# A minibinder against the Dyella metalloprotein YjdN

The target was YjdN, a VOC family metalloprotein from Dyella.

The target sequence, which may cover a single domain: MEIQPYLFFDGRCEEAIAFYRDALGAQELMKMRFKDAPPGDGYQASPEVADKIMHAALAIGSTHLLMSDGQAGEEKVSHSGFSLSVTANDVASGEKYFNALRQGGKVTMPFQKTFWTDGFGMLVDKFGVPWMVNVQHQNKS

The starting minibinder, 77 residues long: MSIIERFARLLRELEELRDVAGSAFRYFSRQYRELRAQIREASSPERRRYYVRMMRLYYRKARRVLAEARARRAARQ

Co-folded model of the target and the binder:
């Protein structure tokens, strides 16, 4: 048993896929539009939603991020009550991820050294998805 | 060869590349098992055809990912 985040985007899922590829080095495993799915008992996606993303999957390091445009133009999407945390191996990579993810979004805590890590920051990206970037503590040797 | 057998063969190849495609292997293995069960348990020919078509779609994506993984392996010295 495992859990995986499944994010809904309000028609912007394809833009978000490209953004996470650039920001986090995400690998696209699946991108299925509504028009790509086999019709069930004669069902066809309407022209308005045919090109929207029915299901997508990204590999980000050892984890998966699942994504879609939901039920094809349903209600306005809100991302609250959670945060996705990036664990970076060092300060340089943590700063790189933070600065890429914040583009077009809002910084809620600047990326900075804290008493428990050499780098930590919080942001909401341009799709409204909240993130943390945290540098993994490394023992001195 | 059936789509089930072709996909299983592809997954064995992807597994051999787990150093560059381990995350992809886990994802497609799960999709394959779910779709295979749906095909075998389908209650009507229409449902079976739907899941077979879905498996073909996943197979095409997995084949592209395998090609990319092979290219990454070949680029390593």
């Amino acid at each position: 048993m495992e859990i995986q985040p499944y994010l809904f985007f309000d028609g912007r899922c394809e833009e978000a896929i490209a953004f996470y590829r650039d920001a986090l080095g995400a690998q696209e495993l699946m991108k299925m539009r509504f028009k790509d799915a086999p019709p069930g008992d004669g069902y066809q996606a309407s022209p308005e939603v045919a090109d929207k993303i029915m299901h997508a999957a990204l590999a980000i390091g050892s984890t998966h991020l699942l994504m879609s445009d939901g039920q094809a133009g349903e209600e306005k999407v809100s991302h609250s009550g959670f945060s996705l945390s990036v664990t970076a191996n060092d300060v340089a990579s943590g700063e790189k991820y933070f600065n890429a993810l914040r583009q077009g979004g809002k910084v809620t805590m600047p990326f900075q050294k804290t008493f428990w890590t050499d780098g930590f920051g919080m942001l909401v990206d341009k799709f409204g998805v909240p993130w943390m970037v945290n540098v993994q503590h490394q023992n001195k040797s | 060869m059936s789509i089930i057998e072709r996909f299983a063969r592809l997954l064995r190849e992807l597994e051999e590349l787990r150093d560059v495609a381990g995350s992809a292997f886990r994802y497609f293995s799960r999709q394959y098992r779910e779709l295979r069960a749906q095909i075998r348990e389908a209650s009507s020919p229409e449902r079976r055809r739907y899941y077979v078509r879905m498996m073909r779609l996943y197979y095409r994506k997995a084949r592209r990912v395998l090609a990319e993984a092979r290219a990454r392996r070949a680029a390593r010295q």

The site was a patch of target strands carrying Leu29, Met30, Met32, His55, Ala57 and His64, flanked by loops around Pro38 and Ser62. The binder met it with two helices. Helix 2 presented Ser23, Arg26, Tyr27 and Phe28, while one face of helix 3 ran from Tyr50, on the target's proline loop, to Val65, on its Leu29.

All structures and binding outcomes here were computed, and none were measured. Each step made one or two swaps in the template, meaning the best design up to that point.

1. The binder with Tyr50His/Arg53Leu was predicted to bind comparably to the starting design, which remained the template. Tyr50 had rested against target Pro38, Pro39 and Gly40. Histidine kept the Pro38 contact and hydrogen bonded to the backbone of both prolines, while leucine touched Pro38 as arginine had. Some packing seems to have been traded evenly for hydrogen bonding.

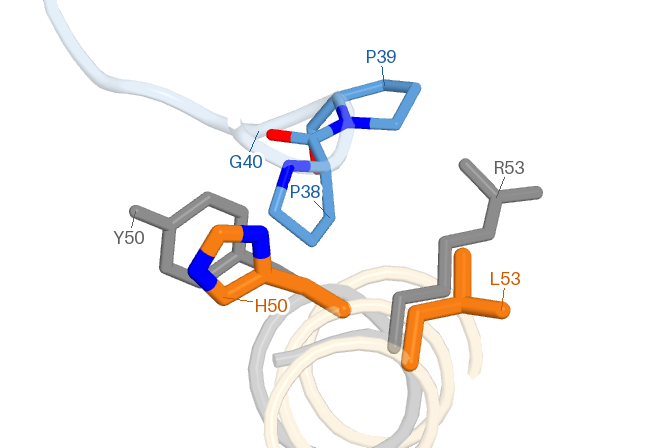
Tyr50His/Arg53Leu beside target Pro38, Pro39 and Gly40, with old side chains gray, new ones orange and target residues blue. Throughout, dashed lines are the polar contacts of just the one model drawn; a bond that most other predictions lack is treated as absent in the text.

2. With Phe28Met in place, modelled binding was worse, and the swap was dropped. Both side chains lay against target Leu29, and binder Ser23 even gained packing with target His64. The contacts did not explain the loss, though a rigid ring may cover the leucine better than a flexible chain.

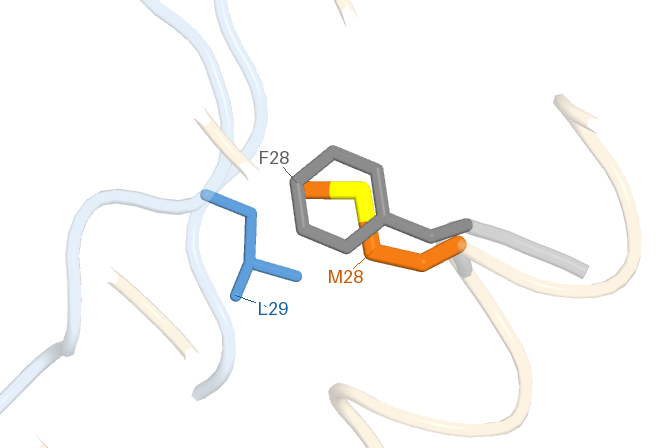
Phe28Met beside target Leu29.

3. Predicted engagement of the target by the Glu16Ala variant was essentially unchanged, so the template stood. Neither residue at this helix 1 position made a lasting target contact, which probably made the charge dispensable.

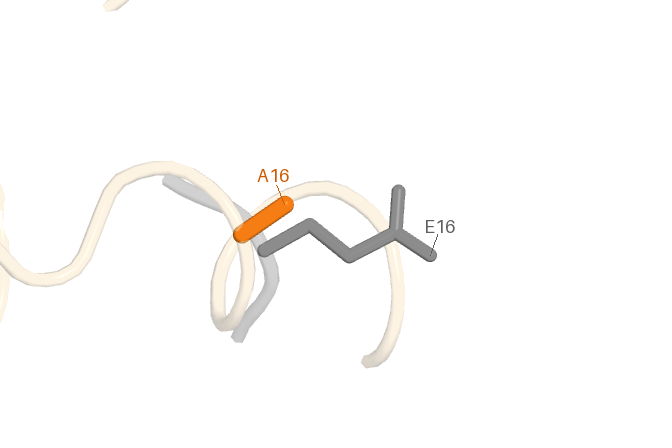
Glu16Ala, with no target residue near enough to draw.

4. When Tyr58Asn/Glu68Asn was introduced, computed binding weakened, and the pair was discarded. Tyr58 had reached from helix 3 across target Met30 and Met32, whereas asparagine only grazed Met30. Position 68 brushed target Gln27 either way. Binder Tyr27 lost its hydrogen bond to target His55, and Arg53 and Met54 came off the target's Pro38. New contacts from binder Lys61 and Val65 to target Glu28 and Gln27, respectively, did not compensate. Losing the ring was the likelier cause, but neither swap was tested alone.

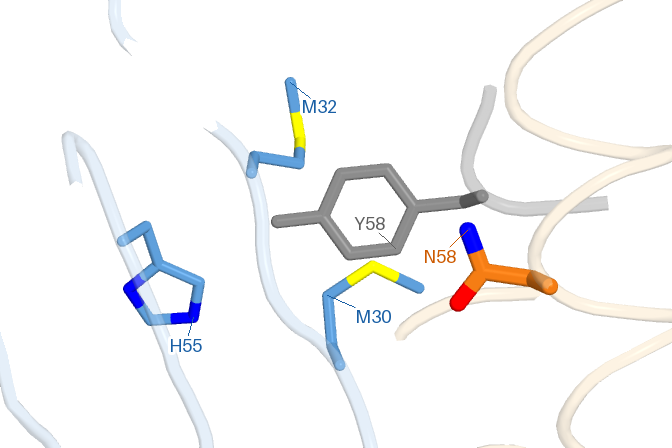
Tyr58Asn with target Met30, Met32 and His55.

5. Lys61Asn gave a stronger predicted binder, which became the template. Asparagine sat against target Met30 as lysine had, but one turn along helix 3, Arg64 gained a hydrogen bond to the backbone of target Leu29. Binder Tyr58 meanwhile lost touch with target Met32. The shorter, neutral side chain may have let the arginine approach the strand without a competing positive charge beside it.

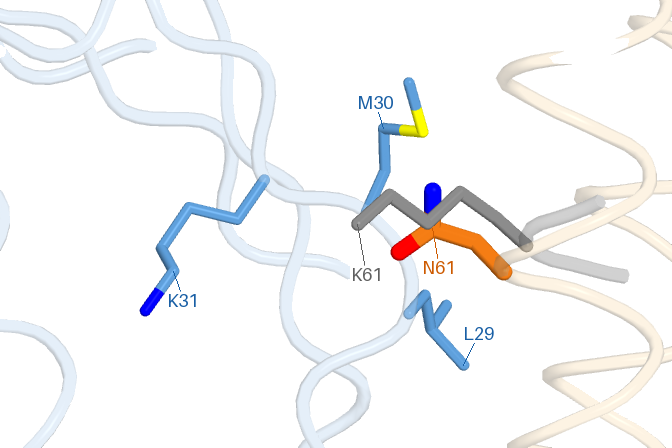
Lys61Asn with target Leu29, Met30 and Lys31.

6. With Ser23Asn/Arg72Ala, the binder was expected to bind about as well as the template, and neither swap was kept. Asparagine preserved the serine's hydrogen bonds to target His64, added others to the backbone of Gly61 and Thr63, and nestled against Ala59, Ser62 and His64. Alanine gave up the arginine's marginal contact with target Gln27. The richer network brought no net gain, perhaps because polar groups must shed water to form such bonds.

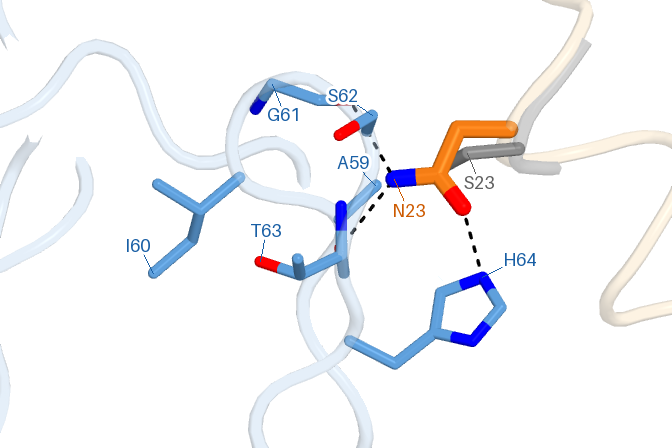
Ser23Asn beside the target stretch from Ala59 to His64.

7. Modelled engagement by the Tyr58Phe variant held steady, and tyrosine stayed. Phenylalanine touched both target Met30 and Met32, where the template's tyrosine met only Met30, and binder Ser23 gained a hydrogen bond to the backbone of target Gly61. The hydroxyl appeared to contribute little on this methionine surface.

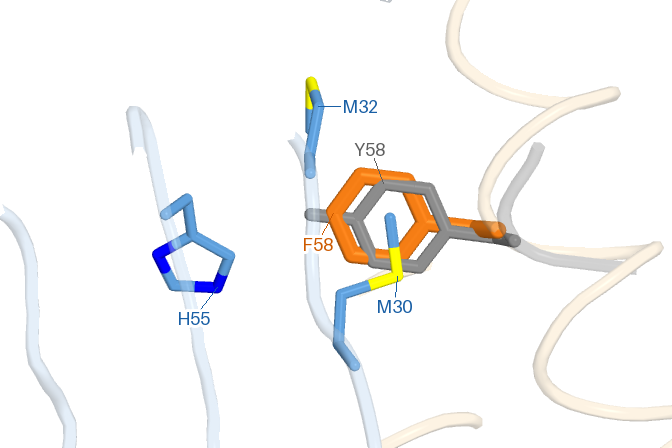
Tyr58Phe with target Met30, Met32 and His55.

8. Introducing Tyr50Trp left predicted binding about the same and the template as it was. Tryptophan lay on target Pro38, like tyrosine, and added a hydrogen bond to its backbone. Aromatic rings commonly sit well on proline, and this loop seemed to have little preference among them.

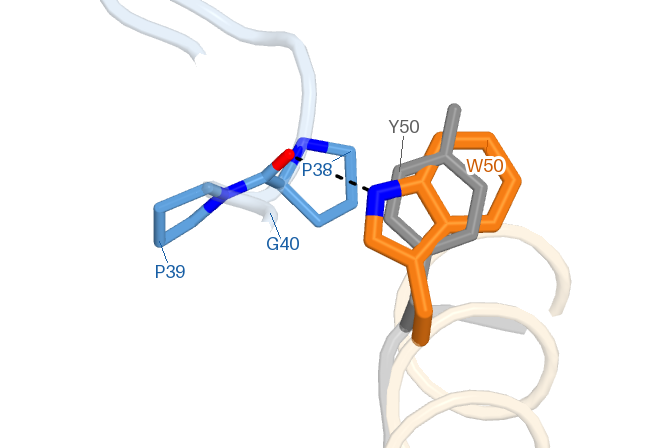
Tyr50Trp with target Pro38, Pro39 and Gly40.

9. The binder with Tyr27Met was predicted to be far weaker and was set aside. Tyrosine had fitted among target Leu29, Met30, Ala57 and His64 while hydrogen bonding to His55. Methionine reached only Leu29 and His64. Binder Ser23 and Ala24 picked up contacts with target Gly61 and Leu29, respectively, but these apparently could not replace a broad ring spanning the strands.

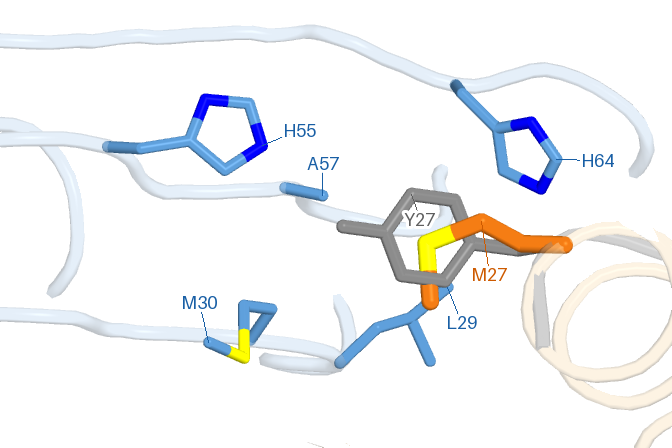
Tyr27Met among target Leu29, Met30, His55, Ala57 and His64.

10. With Asn61Leu/Glu68Gln in place, computed binding was far worse, and the template was retained. Asn61 had touched target Met30, and Glu68 had scarcely reached target Gln27. The variant could not be placed reliably on the target, leaving no new contacts to interpret. Leucine may have fitted poorly at 61, but its effect could not be separated from the glutamine's.

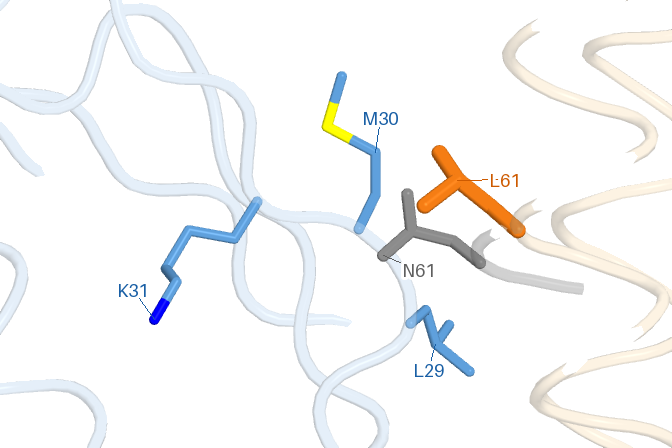
Asn61Leu with target Leu29, Met30 and Lys31.

11. Predicted engagement by the Asn61Thr variant waned, so asparagine stayed. Threonine still met target Met30, but binder Arg64 lost its hydrogen bond to the target's Leu29 backbone. That loss seemed to outweigh extra packing by binder Tyr50 and Leu57 and a new salt bridge from Arg47 to target Asp41. Being small and neutral was evidently not enough at 61.

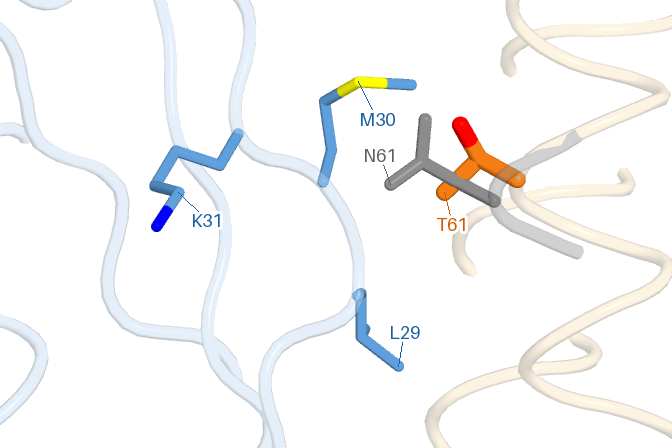
Asn61Thr with target Leu29, Met30 and Lys31.

12. When Arg49Glu/Tyr51Trp was introduced, modelled binding improved, and both swaps entered the template. Neither helix 3 position held a steady target contact before or after, so the interface offered no direct explanation. Glutamate might have eased repulsion in this arginine-rich helix, or tryptophan might have firmed up the binder's fold, but neither could be credited alone.

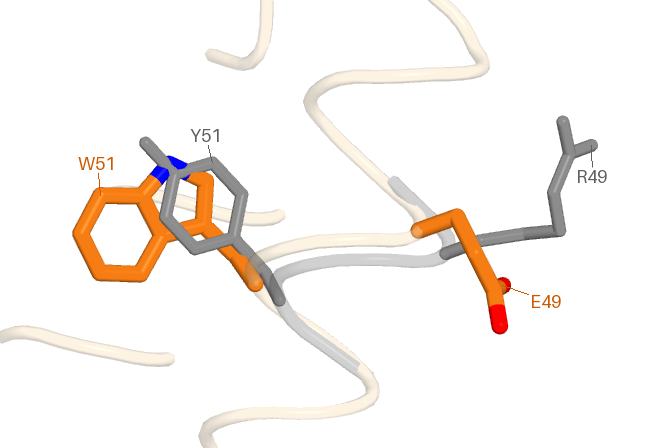
Arg49Glu/Tyr51Trp, with no target residue close enough to show.

13. Ser23Val/Tyr27Asn gave a far weaker predicted binder and was rejected. Valine lacked the hydroxyl that Ser23 had offered target His64, and asparagine lacked the ring that had covered the target's strands. No dependable bound arrangement emerged. Given step 9, losing Tyr27 could have been sufficient, though valine may have contributed.

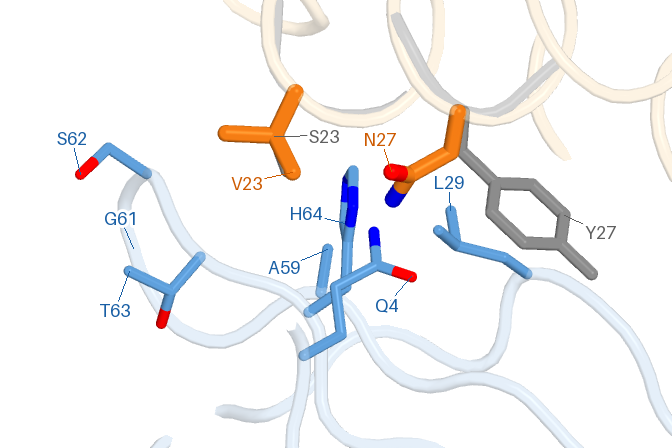
Ser23Val/Tyr27Asn laid onto the earlier design's pose, near target residues including Leu29, Ala59, Ser62 and His64.

14. With Phe25Tyr, expected binding was much the same, and the swap was not adopted. Although on helix 2, this position made no persistent target contact with either ring, so the added hydroxyl presumably had no partner there.

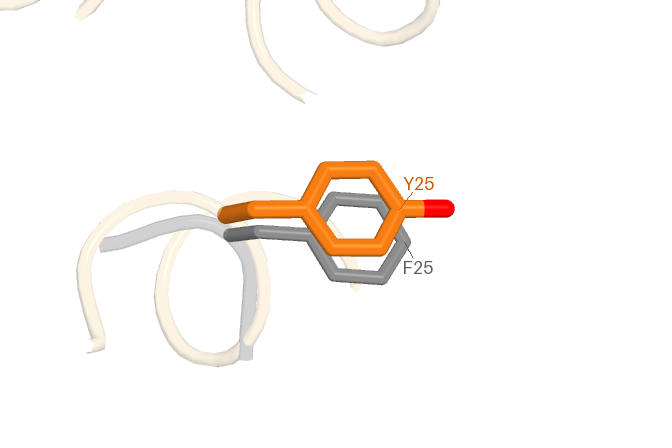
Phe25Tyr, with no target residue in drawing range.

15. Computed engagement by the Gly22Glu/Tyr58Phe variant stayed level, and the template was unchanged. Position 22 stayed clear of the target, while phenylalanine again added target Met32 to the Met30 contact. Binder Arg30 gained a hydrogen bond to target Gln4 without evident benefit. As in step 7, either ring seemed to serve at 58.

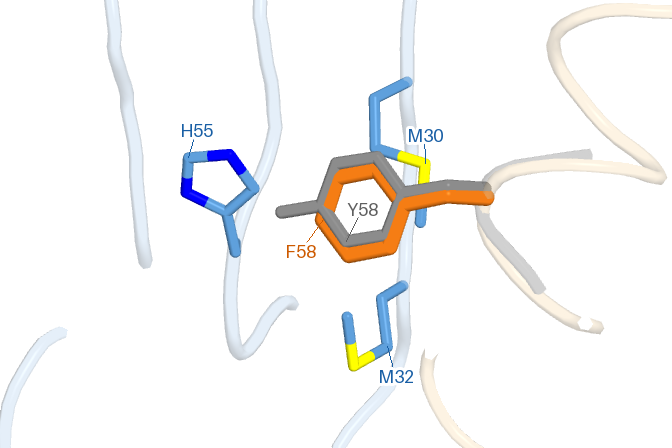
Tyr58Phe beside target Met30, Met32 and His55.

16. Introducing Asn61Lys weakened predicted binding, and asparagine was retained. The restored lysine still touched target Met30, but binder Arg64 lost its salt bridge to target Glu28 and its hydrogen bonds to the backbone of Glu28 and Leu29. A new hydrogen bond from binder Glu68 to target Gln27 did not make up the difference. This reversal of step 5 supported the idea that position 61 acted through Arg64.

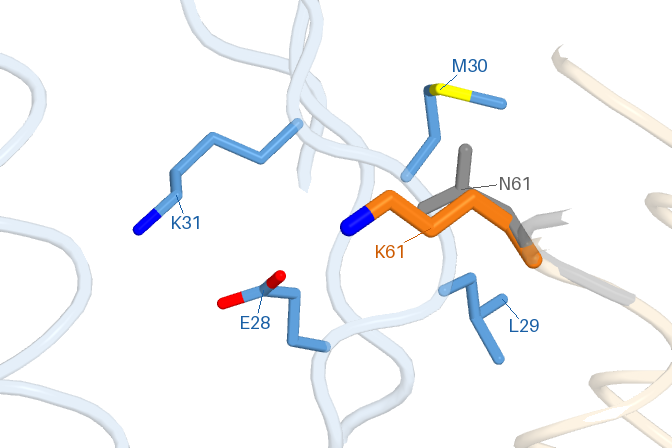
Asn61Lys with target Glu28, Leu29, Met30 and Lys31.

17. The binder with Arg60Lys/Ala67Gly was predicted to be comparable to the template and did not replace it. Both helix 3 positions lacked steady target contacts before and after. Lysine conserved the charge, and any loosening of the helix by glycine was apparently too small to matter.

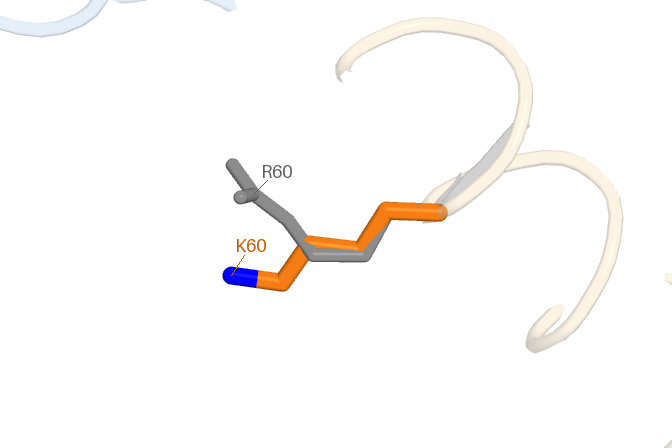
Arg60Lys, with no target residue near enough to appear.

18. With Glu16Ala/Val52Ala in place, modelled binding was about the same, and the pair was not carried forward. Neither the original side chains nor the alanines engaged the target, and helices 1 and 3 seemed to tolerate the trimming.

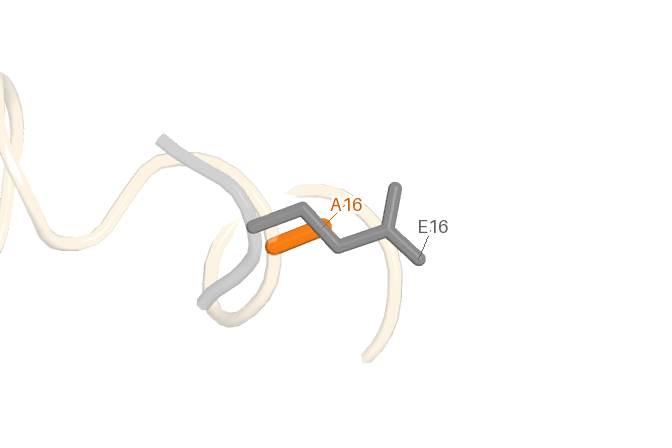
Glu16Ala, with no target residue close enough to draw.

19. Predicted engagement by the Ser29Ala variant persisted much as before, and the template stood. This helix 2 position made no stable target contact in either form. Elsewhere, binder Tyr50 gained packing and a hydrogen bond with target Asp41, while Tyr27 lost its hydrogen bond to target His55. Either these changes cancelled, or that bond mattered less than the ring's packing.

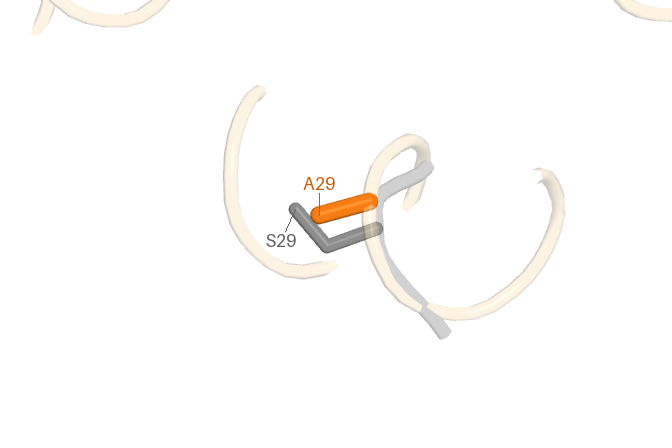
Ser29Ala, with no target residue near enough to show.

The best design was the template from step 12, carrying Arg49Glu/Tyr51Trp/Lys61Asn: MSIIERFARLLRELEELRDVAGSAFRYFSRQYRELRAQIREASSPERREYWVRMMRLYYRNARRVLAEARARRAARQ

It was predicted to bind far better than the start, with a confidently modelled interface. Most of the original packing remained, now joined by binder Arg64 on target Glu28 and Leu29, and by a salt bridge from binder Arg30 to target Glu2.

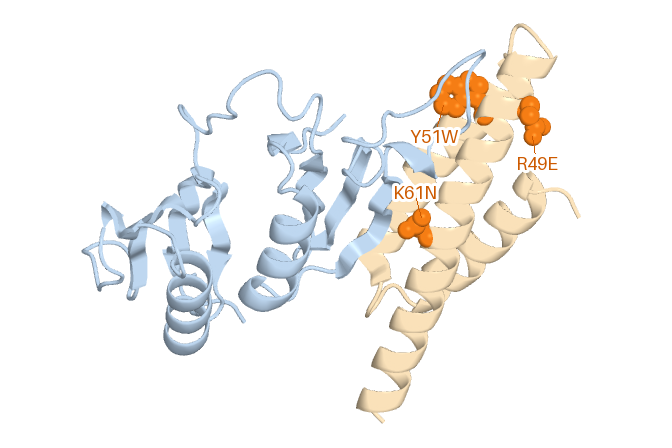
The final complex, with the target pale blue, the binder pale orange and the side chains changed by Arg49Glu/Tyr51Trp/Lys61Asn as orange spheres.

Overall, the predictions favored aromatic rings over the target's hydrophobic strands: binder Tyr27 among target Leu29, Met30, Ala57 and His64, phenylalanine at 28 on target Leu29, and tyrosine or phenylalanine at 58 on target Met30. Binder Met54, Leu57 and Val65 completed that surface but were never varied. Alongside it they favored asparagine at 61, apparently because it let Arg64 reach the target's backbone, and the Glu49 and Trp51 pair away from the interface. They accepted serine or asparagine at binder position 23, facing target His64, and several aromatic residues at 50, facing target Pro38, though extra hydrogen bonds at those positions brought no clear gain. They disfavored methionine at 27 or 28, lysine or threonine at 61, and the paired swaps that put asparagine at 27 or 58 or leucine at 61.